Q: The target is [Ribosomal protein bS18]-alanine N-acetyltransferase from the pseudomallei group, possibly a single domain of it, with this sequence: MTDRYLAPMTDADLDEVVEIERAAYEFPWSRGNFEDSLRNGYFGVCMRHVTGVLVGYCVLMPVVDEMHLLNLCVAPVAQRSGVGLALLREAVRIARAERLDGVLLEVRPSNPRAIRLYERFGFVSVGRRRNYYPAKHRSREDAIVMRLALTKEGGAHGMD
The binder is a 64-residue minibinder, and the starting design reads: MTKEEITALFERFLKRAGKELAEALSNSKSEANKKRYIKEHEAHVAKTYGRYLNAMKHAGRVPQ

Backbone model:
């Protein structure tokens, strides 16, 4: 959409990022988690409406030859408007620019909307991590591990 | 991601990168190109090793 733009996440964004994170999740990342990510050189991405309003963000960590999508959040006011899809496209663009082979993520089985988004984008389930996420009443929830394979332009097999 | 998973990714990467280099060298008749491919391979391995070390340092970080 021409009414939104992407920019690298910086410390200047973190007040707004943390506010959205706390509103969006029962178990949000802390400010320290975002600060550590930026300090460690991970890729933080913000999406803003042209008015300046933060509408979504993500954090990506290169792990060997895979890009690990650690956090992807769409502000409640911008849900169902393509922000999640646009952030996924940017994650893939960055992973390709870094010459990585795929994108990995975890998702709660109790989050079918996110799972559908990832499946429609091309992610497939590749595993499960038992008791990965905190849940209500000191319980835990598994994570579904999903992966998107990235085809290399002119790669080893060179086939589509 | 666990340390075991990260190590497995790196071992897989090394095997694939080595195979790709061997194929590139086998298919080339240019000594200049062969030297370039080796240099590019070494740089790619070095960068990937840095990512491996960083990931090992932070293994087991808080999940979302």
């Amino acid at each position: 959409m021409t009414d939104r733009y992407l920019a690298p996440m910086t410390d200047a964004d973190l007040d707004e990022v943390v506010e959205i994170e706390r509103a969006a999740y029962e178990f949000p990342w802390s400010r320290g988690n975002f600060e550590d990510s930026l300090r460690n050189g991970y890729f933080g991405v913000c999406m803003r409406h042209v008015t300046g309003v933060l509408v979504g963000y993500c954090v990506l960590m290169p792990v060997v030859d895979e890009m690990h999508l650690l956090n992807l959040c769409v502000a409640p006011v911008a849900q169902r408007s393509g922000v999640g899809l646009a952030l996924l496209r940017e994650a893939v663009r960055i992973a390709r620019a870094e010459r990585l082979d795929g994108v990995l993520l975890e998702v709660r089985p109790s989050n079918p909307r996110a799972i559908r988004l990832y499946e429609r984008f091309g992610f497939v389930s590749v595993g499960r991590r038992r008791n990965y996420y905190p849940a209500k009443h000191r319980s835990r929830e598994d994570a579904i591990v999903m992966r998107l394979a990235l085809t290399k332009e002119g790669g080893a097999h060179g086939m589509d | 991601m666990t340390k075991e998973e990260i190590t497995a990714l790196f071992e897989r990467f090394l095997k694939r990168a080595g195979k790709e280099l061997a194929e590139a060298l086998s298919n080339s008749k240019s000594e200049a190109n062969k030297k370039r491919y080796i240099k590019e391979h070494e740089a790619h391995v070095a960068k990937t090793y840095g990512r491996y070390l960083n990931a090992m340092k932070h293994a087991g970080r808080v999940p979302q």
Where does the binder sit on the target?

A: Two binder helices lie across a target strand running through M61, P62, V63 and V64, with acidic D65 and E66 just beyond. Target E98 and L100 flank this strand, and basic R129 and K152 lie further out. The binder's C-terminal tail reaches target W29 and Y132. Every effect discussed here comes from comparing the interface scores a structure prediction model gives, so structures and outcomes alike are computed, not measured. Whether any of these designs really binds is unknown.

Q: Take the starting design as the baseline. Up, down or flat: how does the double edit R12K, A55I affect binding?

A: Down, by prediction, so the baseline stays. On helix 1, R12 forms salt bridges with target D65 and E66; K12 holds no lasting contact, despite keeping the positive charge. On helix 2, I55 still packs on V63 and adds M61. The lost salt bridges may outweigh that extra packing, but the two edits aren't separated.

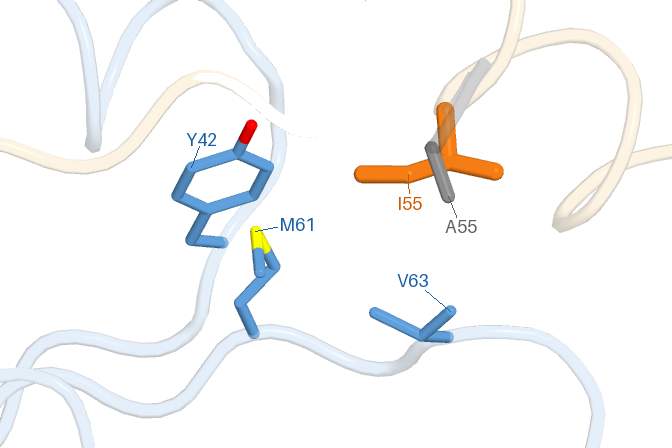
Close-up of A55I, old side chain gray, new one orange, with target residues Y42, M61 and V63 in blue. Each close-up shows one of several predicted models, with close polar atoms joined by dashes; the discussion ignores those that don't recur across predictions.

Q: After L9R, R51E and Q64K together, does the binder bind the target more or less avidly?

A: Much less avidly, the model suggests, and the baseline is kept. L9 packs on target V64 and E66 from helix 1, R51 bridges to E98 from helix 2, and Q64 packs on W29 from the tail. The model finds no placement it trusts for the variant, so there are no new contacts to read. One plausible factor is R51E, which sets a negative charge where the binder had met acidic E98 with a positive one.

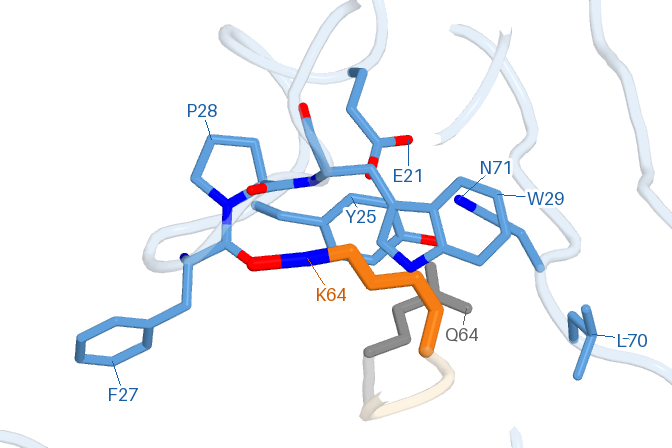
Close-up of Q64K, with target residues E21, Y25, F27, P28, W29, L70 and N71.

Q: Up, down or flat: binding after M1A, at the binder's first residue?

A: Down, in the model's estimate; the baseline is unchanged. M1 packs on target V63, and A1 has no steady contact. As this is a single edit, the loss belongs to it. Alanine is probably too short to cover the valine.

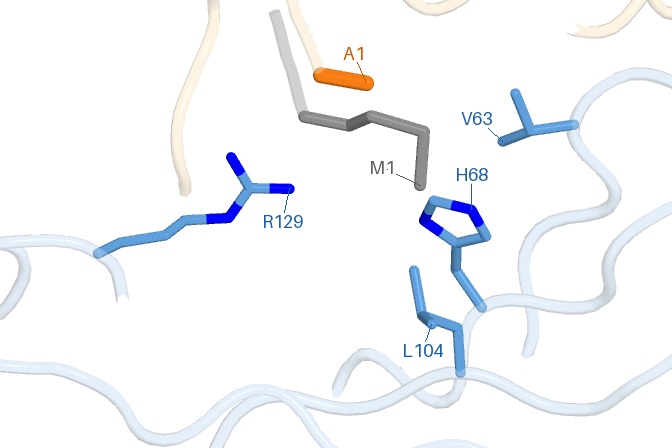
Close-up of M1A, with target residues V63, H68, L104 and R129.

Q: Would a design with F10P and F13L, both on helix 1, bind the target better or worse than the baseline?

A: Far worse than the baseline, by prediction, so it isn't carried forward. Both phenylalanines pack on target V64, and F13 also touches D65. The variant has no dependable predicted pose. Proline tends to break helices, which may be the larger problem, though F13L could contribute.

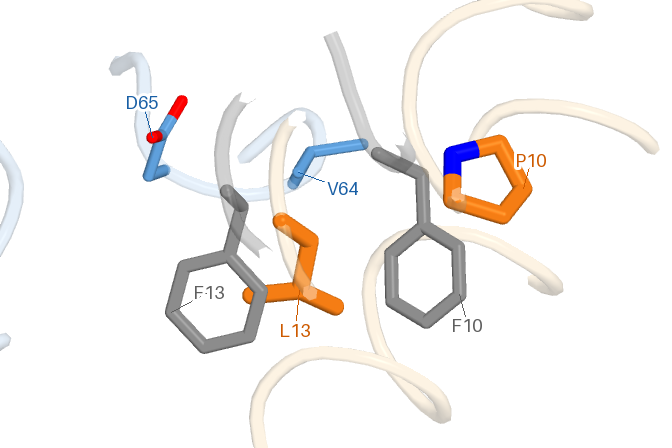
Close-up of F13L and F10P, the variant laid onto the earlier design's pose, with target residues V64 and D65.

Q: Comment on whether R51Q with Q64E favours or disfavours binding to the target.

A: It is expected to disfavour binding strongly, and the baseline stands. R51 packs on target P62 and pairs with E98 through a salt bridge and a hydrogen bond to its backbone. Q64 packs on W29. Again the model settles on no convincing pose. Glutamine is neutral and can't replace the salt bridge, which may matter, but Q64E changes the tail at the same time.

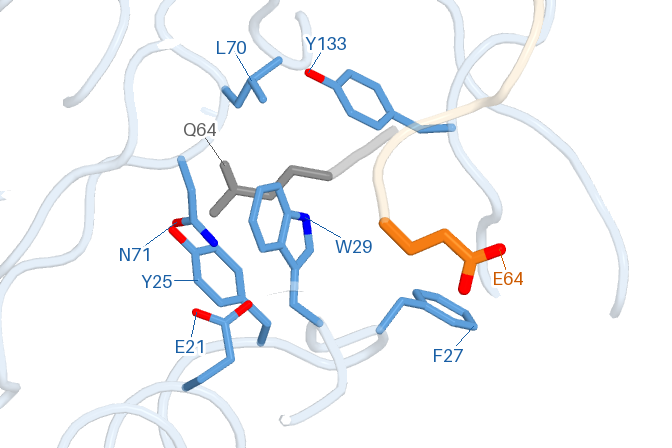
Close-up of Q64E, with target residues E21, Y25, F27, W29, L70, N71 and Y133.

Q: R51H and A55F change two helix 2 positions. Up, down or flat: how does the pair affect binding?

A: Down, and by a large predicted margin; the baseline remains. R51 loses its arginine partnership with target E98, while the small A55, which packs on V63, becomes a bulky phenylalanine. The new interface can't be modelled with confidence. Crowding at position 55 is a reasonable suspicion, but neither edit can be blamed alone.

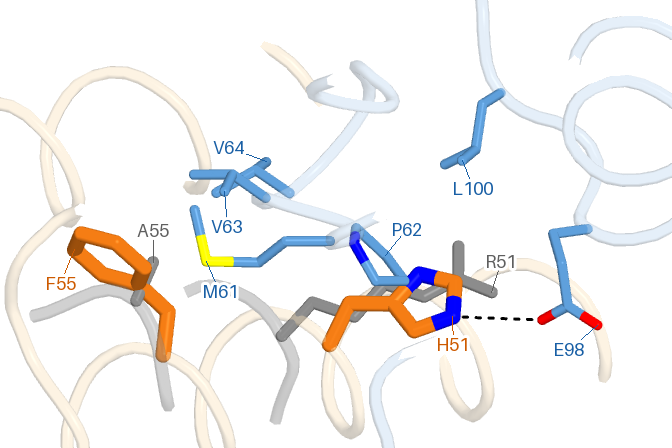
Close-up of R51H and A55F, with target residues M61, P62, V63, V64, E98 and L100.

Q: After A32E, near the start of helix 2, does the binder bind the target more or less avidly?

A: Apparently neither; predicted binding is about the same, and the baseline is retained. Neither A32 nor E32 makes a steady target contact. Small gains appear elsewhere, such as binder Y37 packing on target H157 and E40 hydrogen bonding to it, without a clear benefit. The position probably sits outside the working interface.

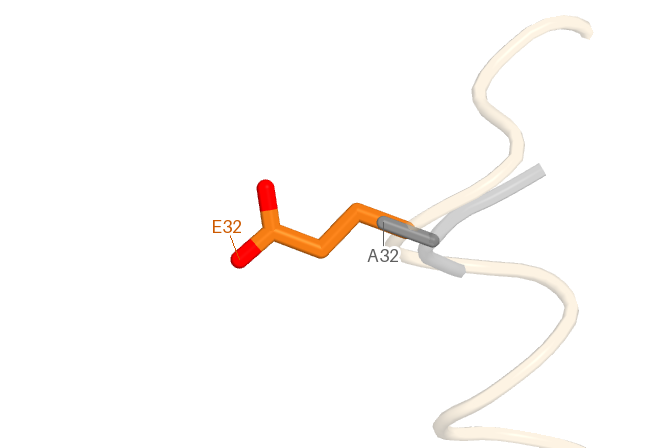
Close-up of A32E, where no target residue is close enough to be drawn.

Q: Up, down or flat: binding after E5G and L9A, both on helix 1?

A: Down, according to the prediction, so the baseline is kept. E5 has a salt bridge with target R129, and G5 has no side chain to make one. A9 still packs on V64 but loses E66. R12 also drops its salt bridges with D65 and E66. Lost charge pairing and lost bulk both fit the result, and this pair can't rank them.

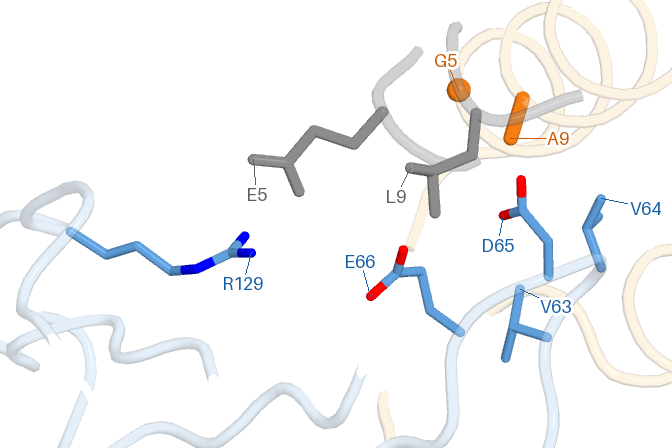
Close-up of L9A and E5G, with target residues V63, V64, D65, E66 and R129.

Q: Would a design with M1L, T48V and Q64M bind the target better or worse than the baseline?

A: Worse than the baseline, the model predicts; nothing is carried forward. L1 keeps V63 and gains target L104, and V48 still packs on V64. M64 swaps its packing on W29 for faint contacts with F27, W29 and N33. Away from the edits, R16 loses its salt bridge with D65 and E20 its salt bridge with K152. Those lost charge pairs may explain the drop, but what caused them is unclear.

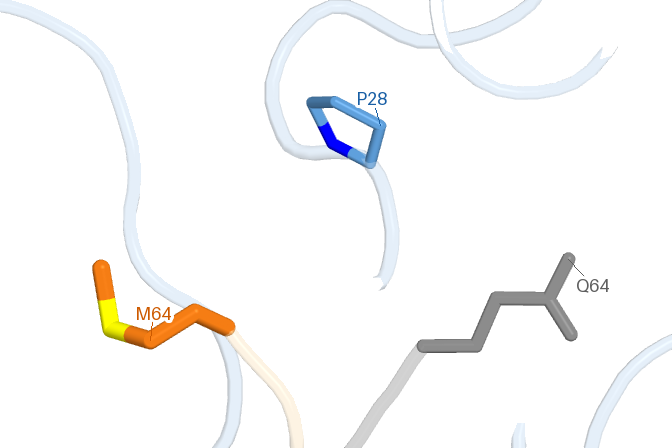
Close-up of Q64M, the old binder laid onto the new pose, with target residue P28.

Q: Comment on whether F10M with R51E favours or disfavours binding to the target.

A: It is predicted to disfavour binding, and the baseline stays. M10 packs on target V64 as F10 did. E51 still packs on P62, but now faces E98 with a like charge instead of a salt bridge. That repulsion is the likelier reason, though F10M hasn't been tested alone.

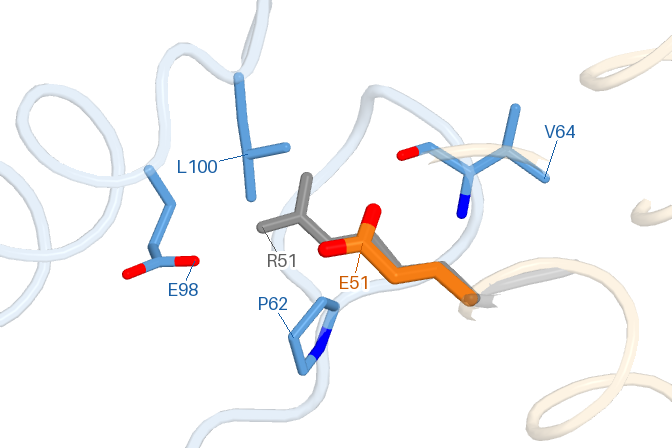
Close-up of R51E, with target residues P62, V64, E98 and L100.

Q: Next come E5R, E23T and A55Q together. Up, down or flat: how does this variant affect binding?

A: Down, as modelled, with the baseline unchanged. R5 sits near target R129, turning a salt bridge into a clash of like charges. Position 23 touches nothing before or after. Q55 keeps V63 and adds M61. The charge reversal at position 5 is the plainest candidate, without being proven by a triple edit.

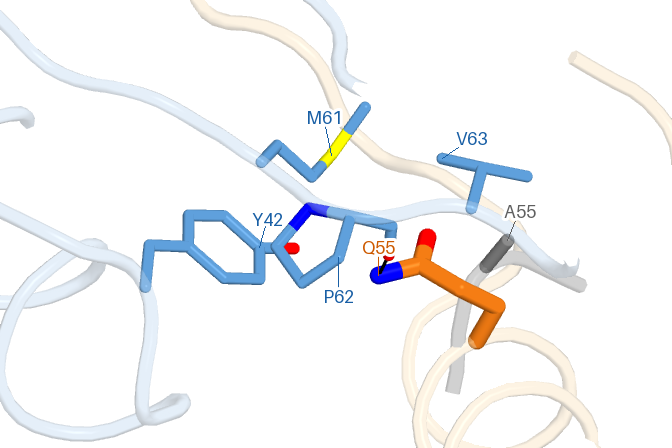
Close-up of A55Q, with target residues Y42, M61, P62 and V63.

Q: After T48H, in the middle of helix 2, does the binder bind the target more or less avidly?

A: Less avidly, the model indicates, so T48 stays in the baseline. T48 packs on target V64. H48 does too, and adds packing on D65 and a hydrogen bond to V64's backbone. On paper it gains contacts, so they don't explain the decline.

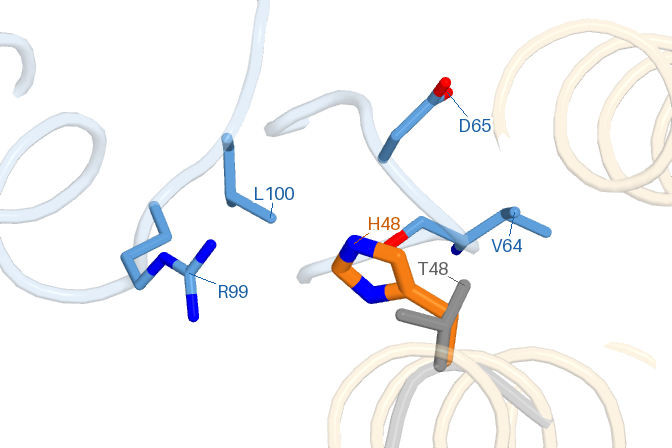
Close-up of T48H, with target residues V64, D65, R99 and L100.

Q: Up, down or flat: binding after L9A alone?

A: Down, by prediction; L9 remains in the baseline. A9 holds target V64 but gives up E66, and R12 again loses its salt bridges with D65 and E66. New packing by M1 on H68 and by R51 on V64 and L100 doesn't make up for it. With no partner edit, the drop belongs to L9A, probably because alanine fills less space.

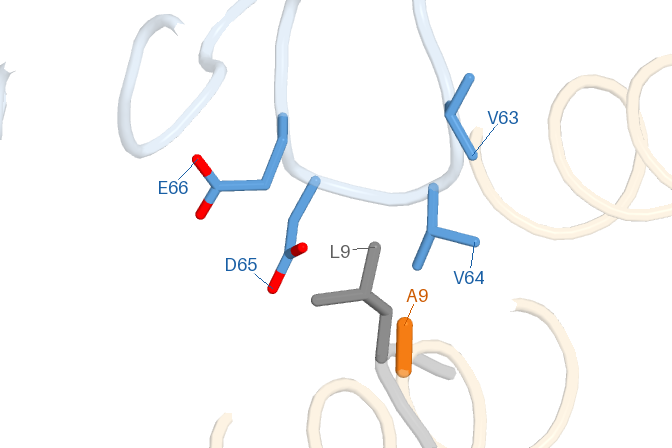
Close-up of L9A, with target residues V63, V64, D65 and E66.

Q: Would R51Y, on helix 2, bind the target better or worse than the baseline?

A: Better than the baseline, in the model's view, so R51Y becomes part of the new baseline. R51 packs on target P62 and has its salt bridge with E98. Y51 gives up that bridge but keeps a hydrogen bond to E98, stays on P62 and adds L100. An aromatic ring with a polar hydroxyl seems to suit this mix of greasy and acidic neighbours.

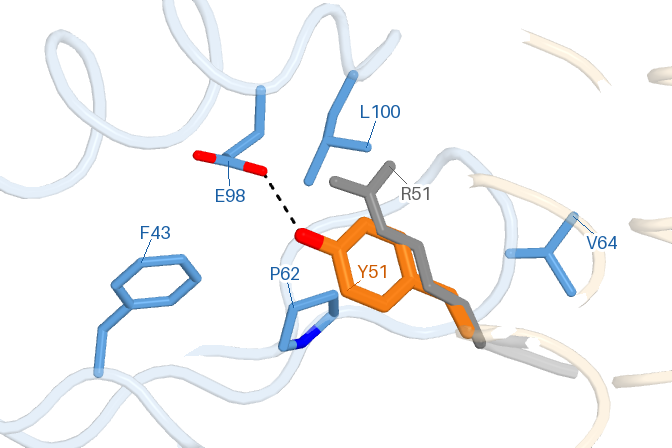
Close-up of R51Y, with target residues F43, P62, V64, E98 and L100.

Q: With Y51 in place, comment on whether F10Y with T48M favours or disfavours binding to the target.

A: It is predicted to favour binding, and both edits join the baseline. Y10 packs on target V64, just as F10 did. M48 keeps V64 and extends to D65 and L100. The longer, nonpolar methionine plausibly accounts for the wider packing, but the gain can't be divided between the two edits.

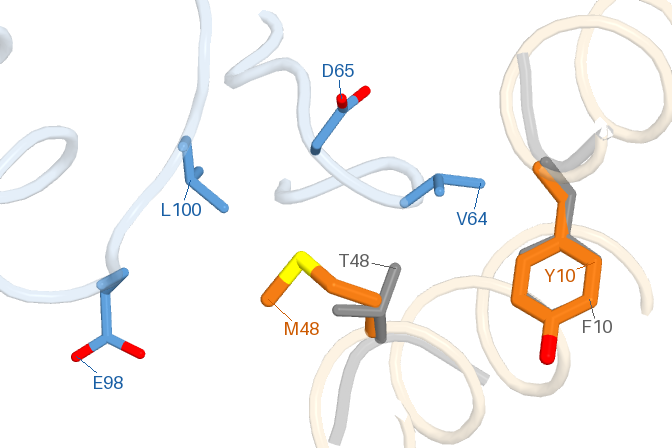
Close-up of T48M and F10Y, with target residues V64, D65, E98 and L100.

Q: On that baseline, M1V, R16Y and Y51F are made together. Up, down or flat: how does the variant affect binding?

A: Down, the prediction says, and the baseline keeps M1, R16 and Y51. V1 shifts from target V63 to H68. Y16 loses the salt bridges with D65 and D101 and only grazes K152. F51 still packs well, but its hydrogen bond to E98 is gone. Losing polar partners at both 16 and 51 fits the result, though their shares are unknown.

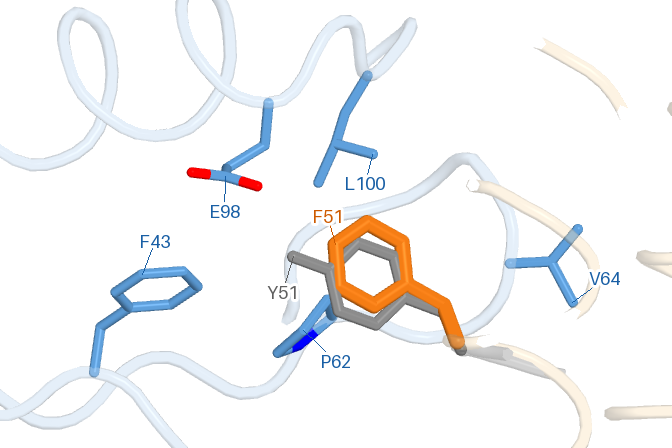
Close-up of Y51F, with target residues F43, P62, V64, E98 and L100.

Q: After L9K, does the binder bind the target more or less avidly?

A: Less avidly, it is predicted, so leucine stays at position 9. K9 packs on target V63 and V64 and even gains a salt bridge with E66. Meanwhile R12 loses its own bridges with D65 and E66. One new charge pair replacing two is a possible reason.

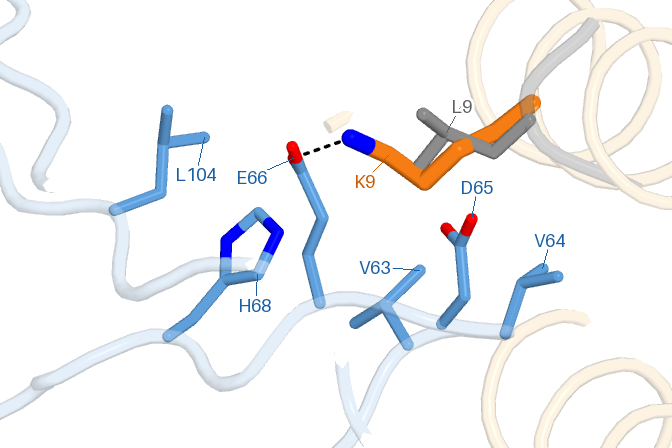
Close-up of L9K, with target residues V63, V64, D65, E66, H68 and L104.

Q: Up, down or flat: binding after K15V, on helix 1, with R61V and P63A in the tail?

A: Up, by prediction, and all three edits enter the baseline. Position 15 has no steady contact either way. R61 only skims target D36, whereas V61 packs on L70. P63 rests on W29 and N33; A63 packs on L70 and Y132, and its backbone hydrogen bonds to Y132. Nearby, V62's backbone hydrogen bonds to W29, and Q64 to E21. R12 loses its salt bridges here too, yet the prediction improves. The better-fitting tail may compensate, with nonpolar V61 suiting L70, but no single edit can claim the gain.

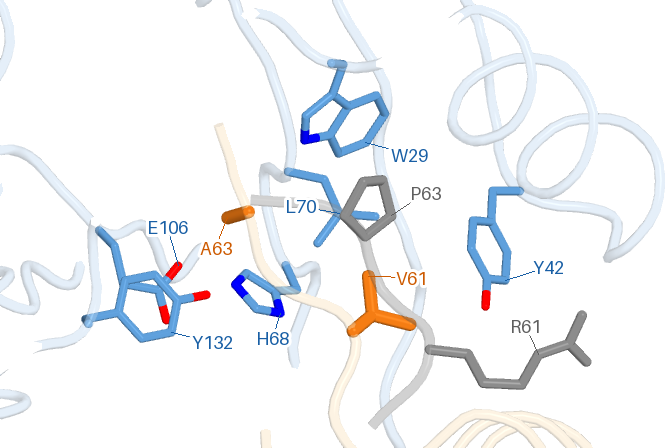
Close-up of P63A and R61V, the old binder laid onto the new pose, with target residues W29, Y42, H68, L70, E106 and Y132.

Q: Which design is the overall best?

A: This one, carrying F10Y, K15V, T48M, R51Y, R61V and P63A, and predicted to bind far better than the start: MTKEEITALYERFLVRAGKELAEALSNSKSEANKKRYIKEHEAHVAKMYGYYLNAMKHAGVVAQ

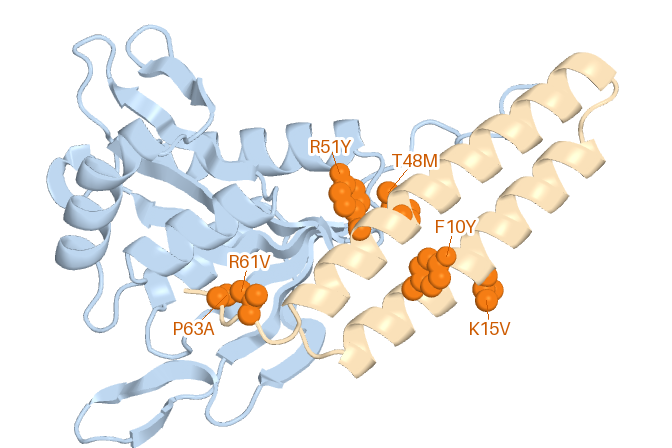
The whole final complex, target pale blue and binder pale orange, with the side chains that differ from the start as orange spheres.

Q: What does this target want from a binder?

A: The predictions favor a nonpolar core over target V63 and V64, framed by matched charges. Position 1 wants methionine: alanine alone is worse, and leucine and valine fall short in mixed sets. Position 9 wants leucine, since alanine and lysine each lose on their own. Aromatic residues serve at 10 and 13, and proline at 10 is best avoided, though it was tried only alongside F13L.

Position 51 has the clearest lesson. Tyrosine packs on P62 and L100 while hydrogen bonding to E98. Glutamate there would face E98 with a like charge, and phenylalanine lacks the hydrogen bond, though both were tried only in company. At 48, methionine appears to suit the surface better than threonine, with its partner F10Y sharing the credit; histidine alone is worse. A small alanine at 55 is the cautious choice, because isoleucine, phenylalanine and glutamine all sit in losing sets.

For charge, keep acidic E5 facing R129 and basic R16 facing D65 and D101; replacements at both lose, but never alone. R12's salt bridges look helpful rather than essential, since the best design does without them. In the tail, small nonpolar residues at 61 and 63 seem to suit L70 and Y132, and Q64 is worth keeping: lysine, glutamate and methionine all appear in weaker combinations. Position 32 makes little difference, so effort is better spent elsewhere.